# Side-chain replacements in a nanobody against a Mycena hydrophobin

Target, a hydrophobin from Mycena: MFNSKALLASTLAALVSFTVASPAKPSPDAGTTVTACTGSFGTGCLPVSVSFGVCTNLNDALSGEVTSVNVPDGLICTFFEGFGCSDAHISLQQGTYDFRFTNPFFDKQAHSLNCSPQ

Starting nanobody, numbered sequentially along the chain: QVQLQESGGGLVQAGGSLRLSCAASGRTDSLFAMGWFRQAPGKEREFVTAISWSDGRTNYADSVKGRFTISRDNAKNTAYLQMNSLKPEDTAVYYCAGFPPTTYLAGEENLYWGQGTQVTVSS

Backbone model:
């Protein structure tokens, strides 16, 4: 039996790809601590650990209870009425804020935040 | 560029009522809200209430909820505070406040303030 199936030339192109190891992309896990308080700044304060660009839900002690915050130097933080960074929001650059004076309708309304370098 | 003028304070017996007014003049279109704070002798100034210029949304301190009502007359650029069921603990100087949009604001020094009006509630 003649096998006349021409072997399509298996062109053995050994593509030896020499990849220079690229530096790993920077992780987005850089973060800091934002201070949130249930009263005037200095009253009922707790640290809130945040990762930059990542939504953080406030814990039970702070969720719907925040009256004042400190946003660390070089950051902007957006505070949201809903969990998971949903619903109405305000964006605050670095500084100390008492919502009763600066944003009276947001007092005791925040449930989540998202912070990024400015 | 915003001037605030309070009126309506005075002496009242416990259980009584007073109505405060705050007339705004000047660049009033730079405000997003108006409200009242109060300060008793030896105490820090405390938030009482605020009302939104655009939609009438309100917020009240827990100590005054159900007794105080804020309202606004857009035509007169005036906010009103109806104070009912007054208690001796309500005795304070009441300050009208105008809230400008925040940019770098941290506290009370960034608000427009009226001169204050005394409310005294006798037992």
């Amino acid at each position: 039996m003649f096998n006349s199936k021409a072997l399509l030339a298996s062109t053995l192109a050994a593509l030896v790809s020499f990849t220079v190891a690229s530096p790993a992309k920077p992780s987005p896990d850089a973060g800091t601590t934002v201070t949130a308080c249930t009263g005037s700044f200095g009253t009922g304060c707790l640290p809130v650990s945040v990762s930059f660009g990542v939504c953080t839900n406030l814990n039970d002690a702070l969720s719907g209870e925040v009256t004042s915050v400190n946003v660390p130097d070089g950051l902007i933080c957006t505070f949201f009425e809903g969990f998971g960074c949903s619903d109405a929001h305000i964006s605050l650059q670095q500084g100390t804020y008492d919502f009763r004076f600066t944003n009276p309708f947001f007092d005791k309304q925040a449930h989540s935040l998202n912070c990024s370098p400015q | 560029q915003v001037q605030l003028q309070e009126s309506g304070g005075g002496l009242v017996q416990a259980g009584g009522s007073l109505r405060l007014s705050c007339a705004a003049s000047g660049r009033t279109d730079s405000l997003f809200a108006m409200g009242w704070f109060r300060q008793a002798p030896g105490k820090e100034r405390e938030f009482v209430t605020a009302i939104s210029w655009s939609d009438g949304r309100t917020n009240y301190a827990d100590s005054v909820k159900g007794r105080f009502t804020i309202s606004r007359d857009n035509a007169k650029n005036t906010a009103y505070l109806q104070m009912n069921s007054l208690k001796p603990e309500d005795t304070a100087v009441y300050y009208c406040a105008g809230f400008p949009p925040t940019t770098y604001l941290a506290g009370e020094e960034n608000l427009y303030w009226g001169q204050g009006t005394q409310v005294t509630v006798s037992s």

All structures and effects described here were computed, and none was measured.

## 1. A50V, S52K, F99L and G107A

The first mutant combined A50V, S52K, F99L and G107A, and the predicted effect was negative. In the parent, binder Ala50 and Ser52 of CDR2 lay against target Phe105, while Phe99 of CDR3 covered target Phe101 and Pro104. Binder Gly107 made little contact. The mutant could not be placed reliably, and no single replacement could be blamed.

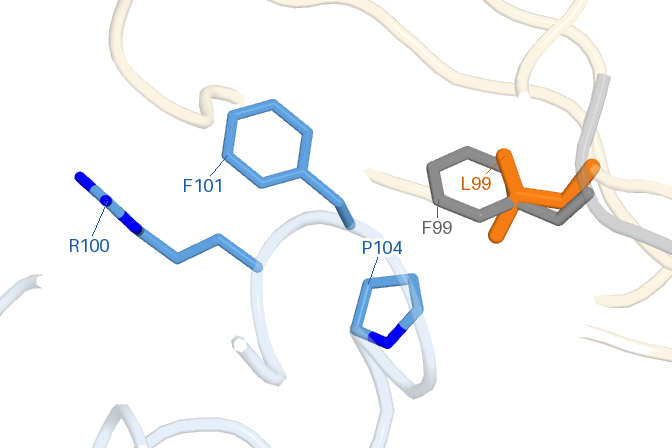
F99L beside target Arg100, Phe101 and Pro104, with the old side chain gray, the new one orange and target residues blue. Each close-up shows one of several predicted models, with close polar atoms joined by dashes; the text goes by what most predictions agree on, which may be fewer bonds.

## 2. F32I, A50S and I51V

Together, F32I, A50S and I51V gave a large predicted loss. Binder Phe32 of CDR1 and Ala50 had both rested on target Pro104 and Phe105, whereas Ile51 was peripheral. No dependable complex emerged, perhaps because this nonpolar patch lost an aromatic partner and acquired a hydroxyl neighbor.

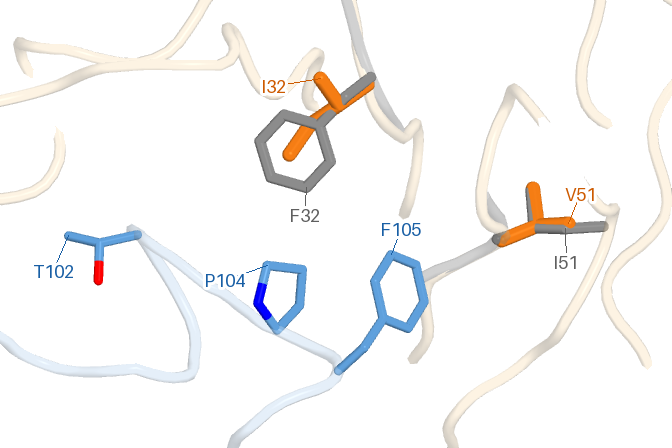
F32I and I51V, laid onto the parent's pose, near target Thr102, Pro104 and Phe105.

## 3. R57Q

The predicted effect of R57Q was negative. Binder Arg57, in CDR2, had formed a salt bridge with target Glu81, lain against target Phe105 and hydrogen-bonded to its backbone. Glutamine is shorter and uncharged, which may explain why the binding mode became uncertain.

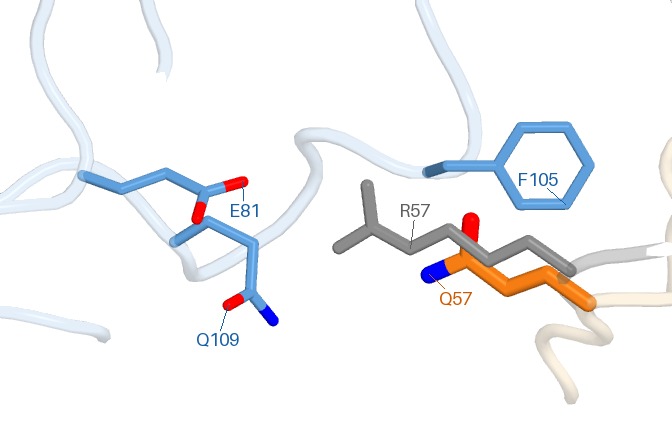
R57Q with target Glu81, Phe105 and Gln109.

## 4. F99L

On its own, F99L brought a predicted loss, with no convincing pose. Leucine is hydrophobic too, so target Phe101 and Pro104 probably favored the broad, flat ring of binder Phe99 specifically.

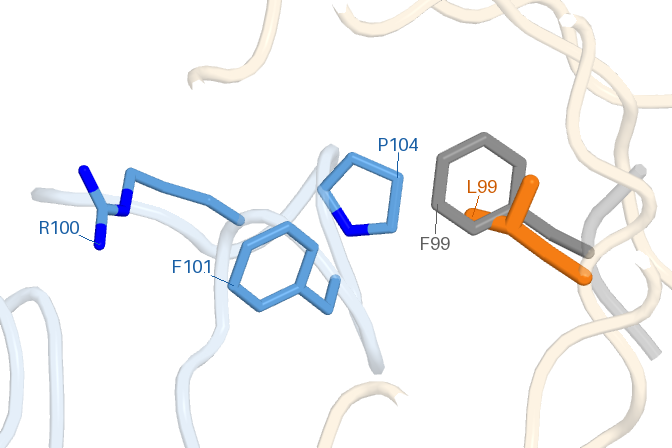
F99L with target Arg100, Phe101 and Pro104.

## 5. S52N

S52N was predicted to be essentially neutral. Asparagine met target Phe105 as serine had, suggesting room for a somewhat larger polar group. The parent was retained.

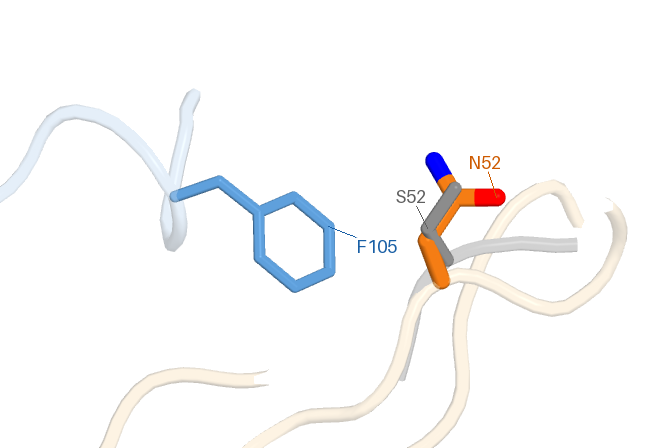
S52N beside target Phe105.

## 6. A50G, L105S and G107N

A predicted loss followed A50G, L105S and G107N, and the mutant found no reliable placement. Glycine removed the methyl group that had touched target Pro104 and Phe105. Binder Leu105 and Gly107 had only grazed the target, but replacing them might also have reshaped CDR3.

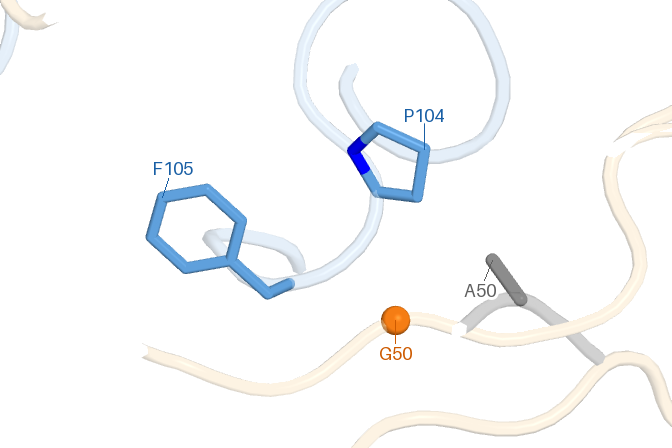
A50G with target Pro104 and Phe105.

## 7. N59V

For N59V, the predicted effect was positive. Binder Asn59, in CDR2, had hydrogen-bonded to the backbone of target Pro104; valine instead nestled against Pro104 and Phe105. Binder Trp113, in the framework, also came against target Phe101, while binder Arg57 lost its salt bridge and backbone hydrogen bond. Better nonpolar contact apparently outweighed the polar losses. This mutant became the parent.

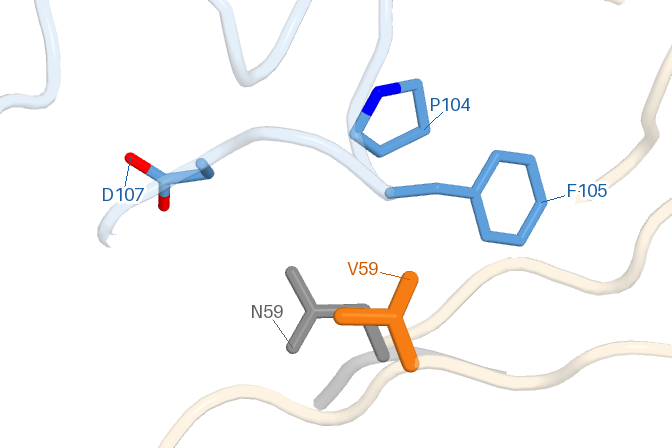
N59V with target Pro104, Phe105 and Asp107.

## 8. V59N, G107N and E108V

Combining V59N, G107N and E108V produced a large predicted loss. Binder Val59 had covered target Pro104 and Phe105, and binder Glu108 had leaned on target Phe101, which Gly107 just brushed. Reversing the earlier gain probably contributed. Yet Asn59 had supported a pose in the starting design and this mutant had no credible one, so the CDR3 replacements likely mattered too.

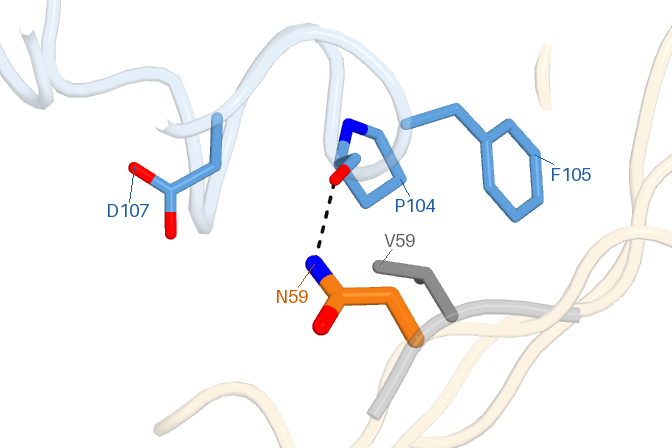
V59N with target Pro104, Phe105 and Asp107.

## 9. S52N, Y104S and L105F

S52N, Y104S and L105F left the prediction about level. Binder Asn52 kept the contact with target Phe105. In CDR3, Ser104 made a backbone hydrogen bond to target Tyr97, and the new phenylalanine merely skimmed target Gln94 and Gly95. The added bond brought no net benefit, and the parent stayed.

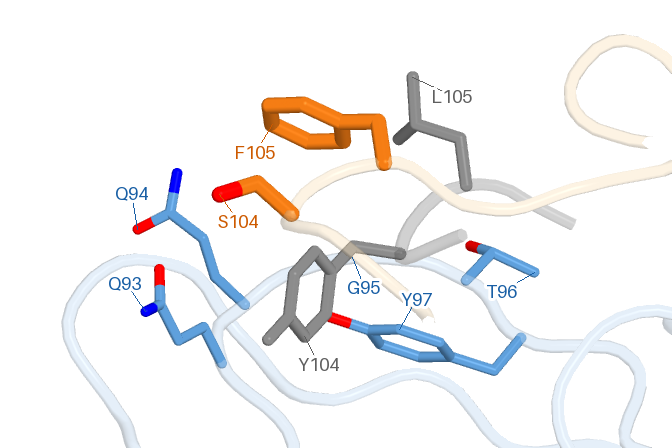
L105F and Y104S along the target stretch from Gln93 to Tyr97.

## 10. T58I, F99Y and L105A

With T58I, F99Y and L105A came a predicted gain. Binder Tyr99 kept a ring against target Phe101 and Pro104 and added a hydrogen bond to the backbone of target Arg100. Binder Ala105 settled on target Gly95, Thr96 and Tyr97, perhaps because its small size allowed a closer approach. Binder Ile58 remained marginal.

Elsewhere, binder Thr102 met target Thr102 and binder Asn110 hydrogen-bonded to the backbone of target Phe101, while binder Ala106 loosened from target Tyr97. The credit could not be divided, and all three replacements were carried forward.

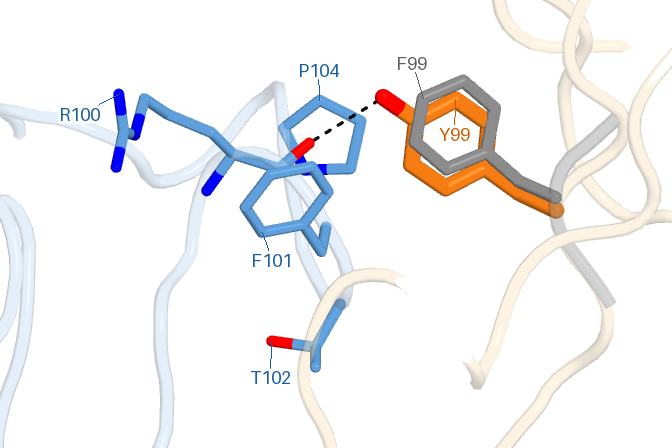
F99Y with target Arg100, Phe101, Thr102 and Pro104.

## 11. Y99T

The predicted effect of Y99T was strongly negative, and no trustworthy pose remained. Threonine has a hydroxyl group but was probably too short to reach the backbone of target Arg100 or to cover target Phe101 and Pro104.

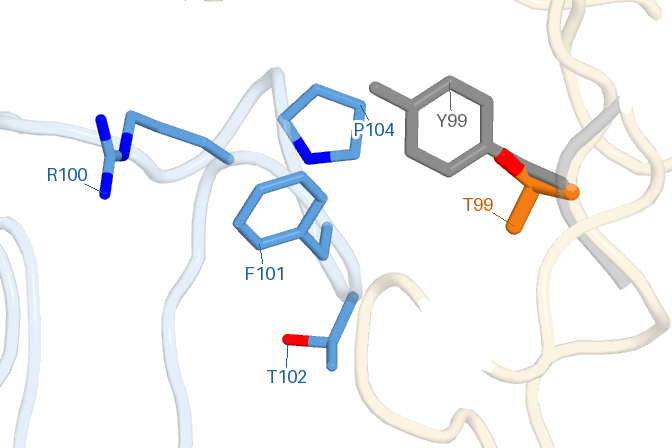
Y99T, laid onto the parent's pose, with target Arg100, Phe101, Thr102 and Pro104.

## 12. A50N

A50N caused a large predicted loss. Binder Ala50 had fitted against target Pro104 and Phe105, where a bulkier, polar amide would plausibly be crowded and lack hydrogen-bond partners. The mutant's placement was unresolved.

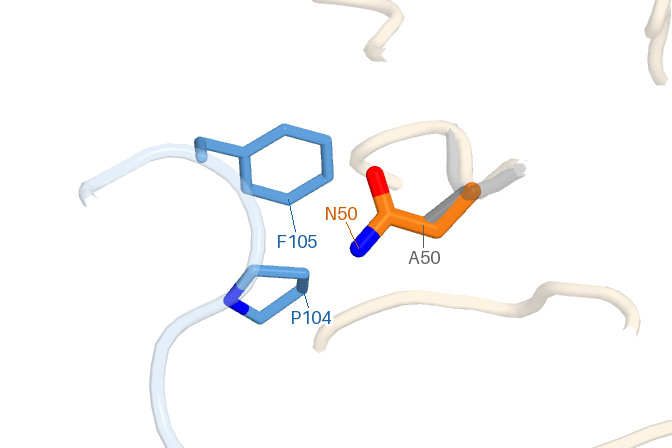
A50N, laid onto the parent's pose, with target Pro104 and Phe105.

## 13. R57Y

R57Y had a strongly negative predicted effect. In this parent, binder Arg57 lay on target Phe105 and was again hydrogen-bonded to its backbone. The tyrosine mutant gave no reliable complex, suggesting that a rigid, neutral ring substituted poorly for a flexible, charged chain.

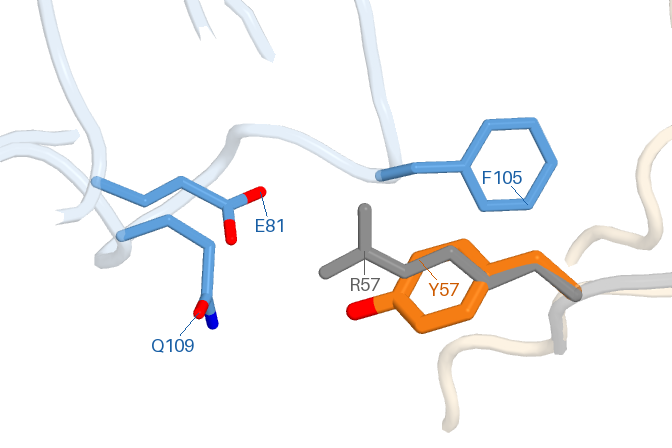
R57Y, laid onto the parent's pose, with target Glu81, Phe105 and Gln109.

## 14. R57K, Y104I, A106N and E108V

The set R57K, Y104I, A106N and E108V yielded a predicted gain. Binder Lys57 kept the positive charge and the contact with target Phe105, though not the hydrogen bond. Binder Val108 offered target Phe101 a nonpolar neighbor in place of glutamate, while binder Ile104 and Asn106 touched the target only lightly.

Binder Phe32 shifted from target Pro104 to Asn103, binder Tyr99 reached target Thr102, and binder Thr103 met target Tyr97. Binder Thr102 and Ala105 drew back from target Thr102 and Thr96, respectively. No replacement was tested alone, and the whole mutant became the parent.

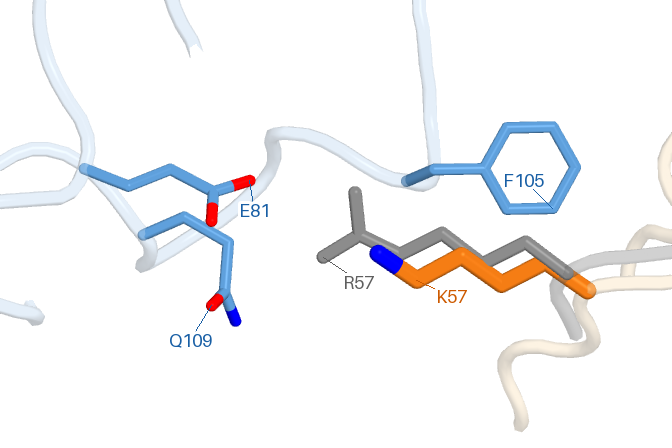
R57K with target Glu81, Phe105 and Gln109.

## 15. F32I, K57Y, I58V and Y99T

F32I, K57Y, I58V and Y99T led to a large predicted loss, without a dependable pose. Binder Phe32 and Lys57 had both met target Phe105, Ile58 had been peripheral, and Tyr99 had spanned target Arg100 to Pro104. Tyrosine at 57 and threonine at 99 had each been costly alone and probably were again.

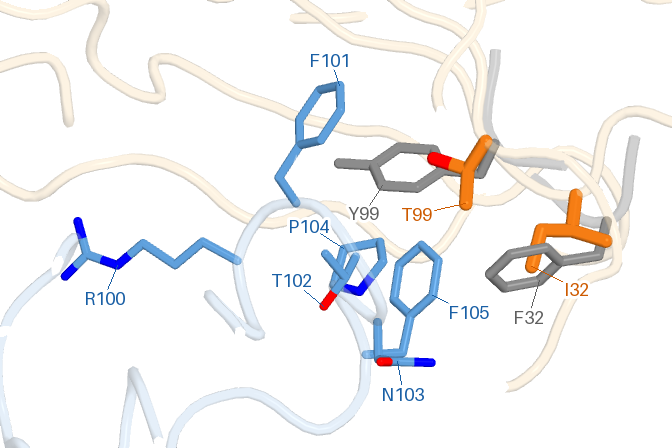
Y99T and F32I with the target stretch from Arg100 to Phe105.

## What the predictions favor

Mutant 14 was the best design, a large predicted gain over the start, with an interface modelled at moderate confidence.

Final sequence: QVQLQESGGGLVQAGGSLRLSCAASGRTDSLFAMGWFRQAPGKEREFVTAISWSDGKIVYADSVKGRFTISRDNAKNTAYLQMNSLKPEDTAVYYCAGYPPTTIANGVENLYWGQGTQVTVSS

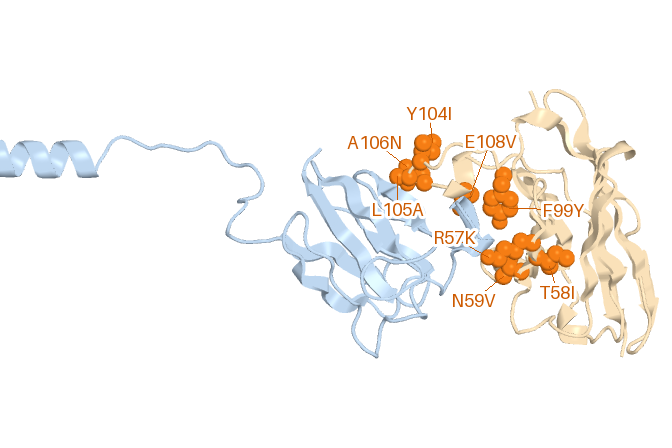
The final complex, with the target pale blue, the binder pale orange and side chains that differ from the start as orange spheres.

The predictions favored largely nonpolar cover for target Phe101, Pro104 and Phe105. Binder Phe37, Tyr99, Val108, Leu111 and Trp113 surrounded the first, while binder Phe32, Ala33, Phe47, Ala50, Ser52, Lys57 and Val59 shared the other two. At the edge, binder Thr103 and Ala105 met the region around target Tyr97.

On the binder, the evidence pointed to an aromatic ring at 99, alanine at 50, valine at 59 and a long, positively charged side chain at 57. Position 52 accepted serine or asparagine. Tyr99, Ala105 and Val108 appeared helpful, but only in combined replacements.

The predictions argued against leucine or threonine at 99, asparagine at 50, and glutamine or tyrosine at 57. Every mutant that altered Phe32 or Gly107 also lost ground, although neither position was tested alone.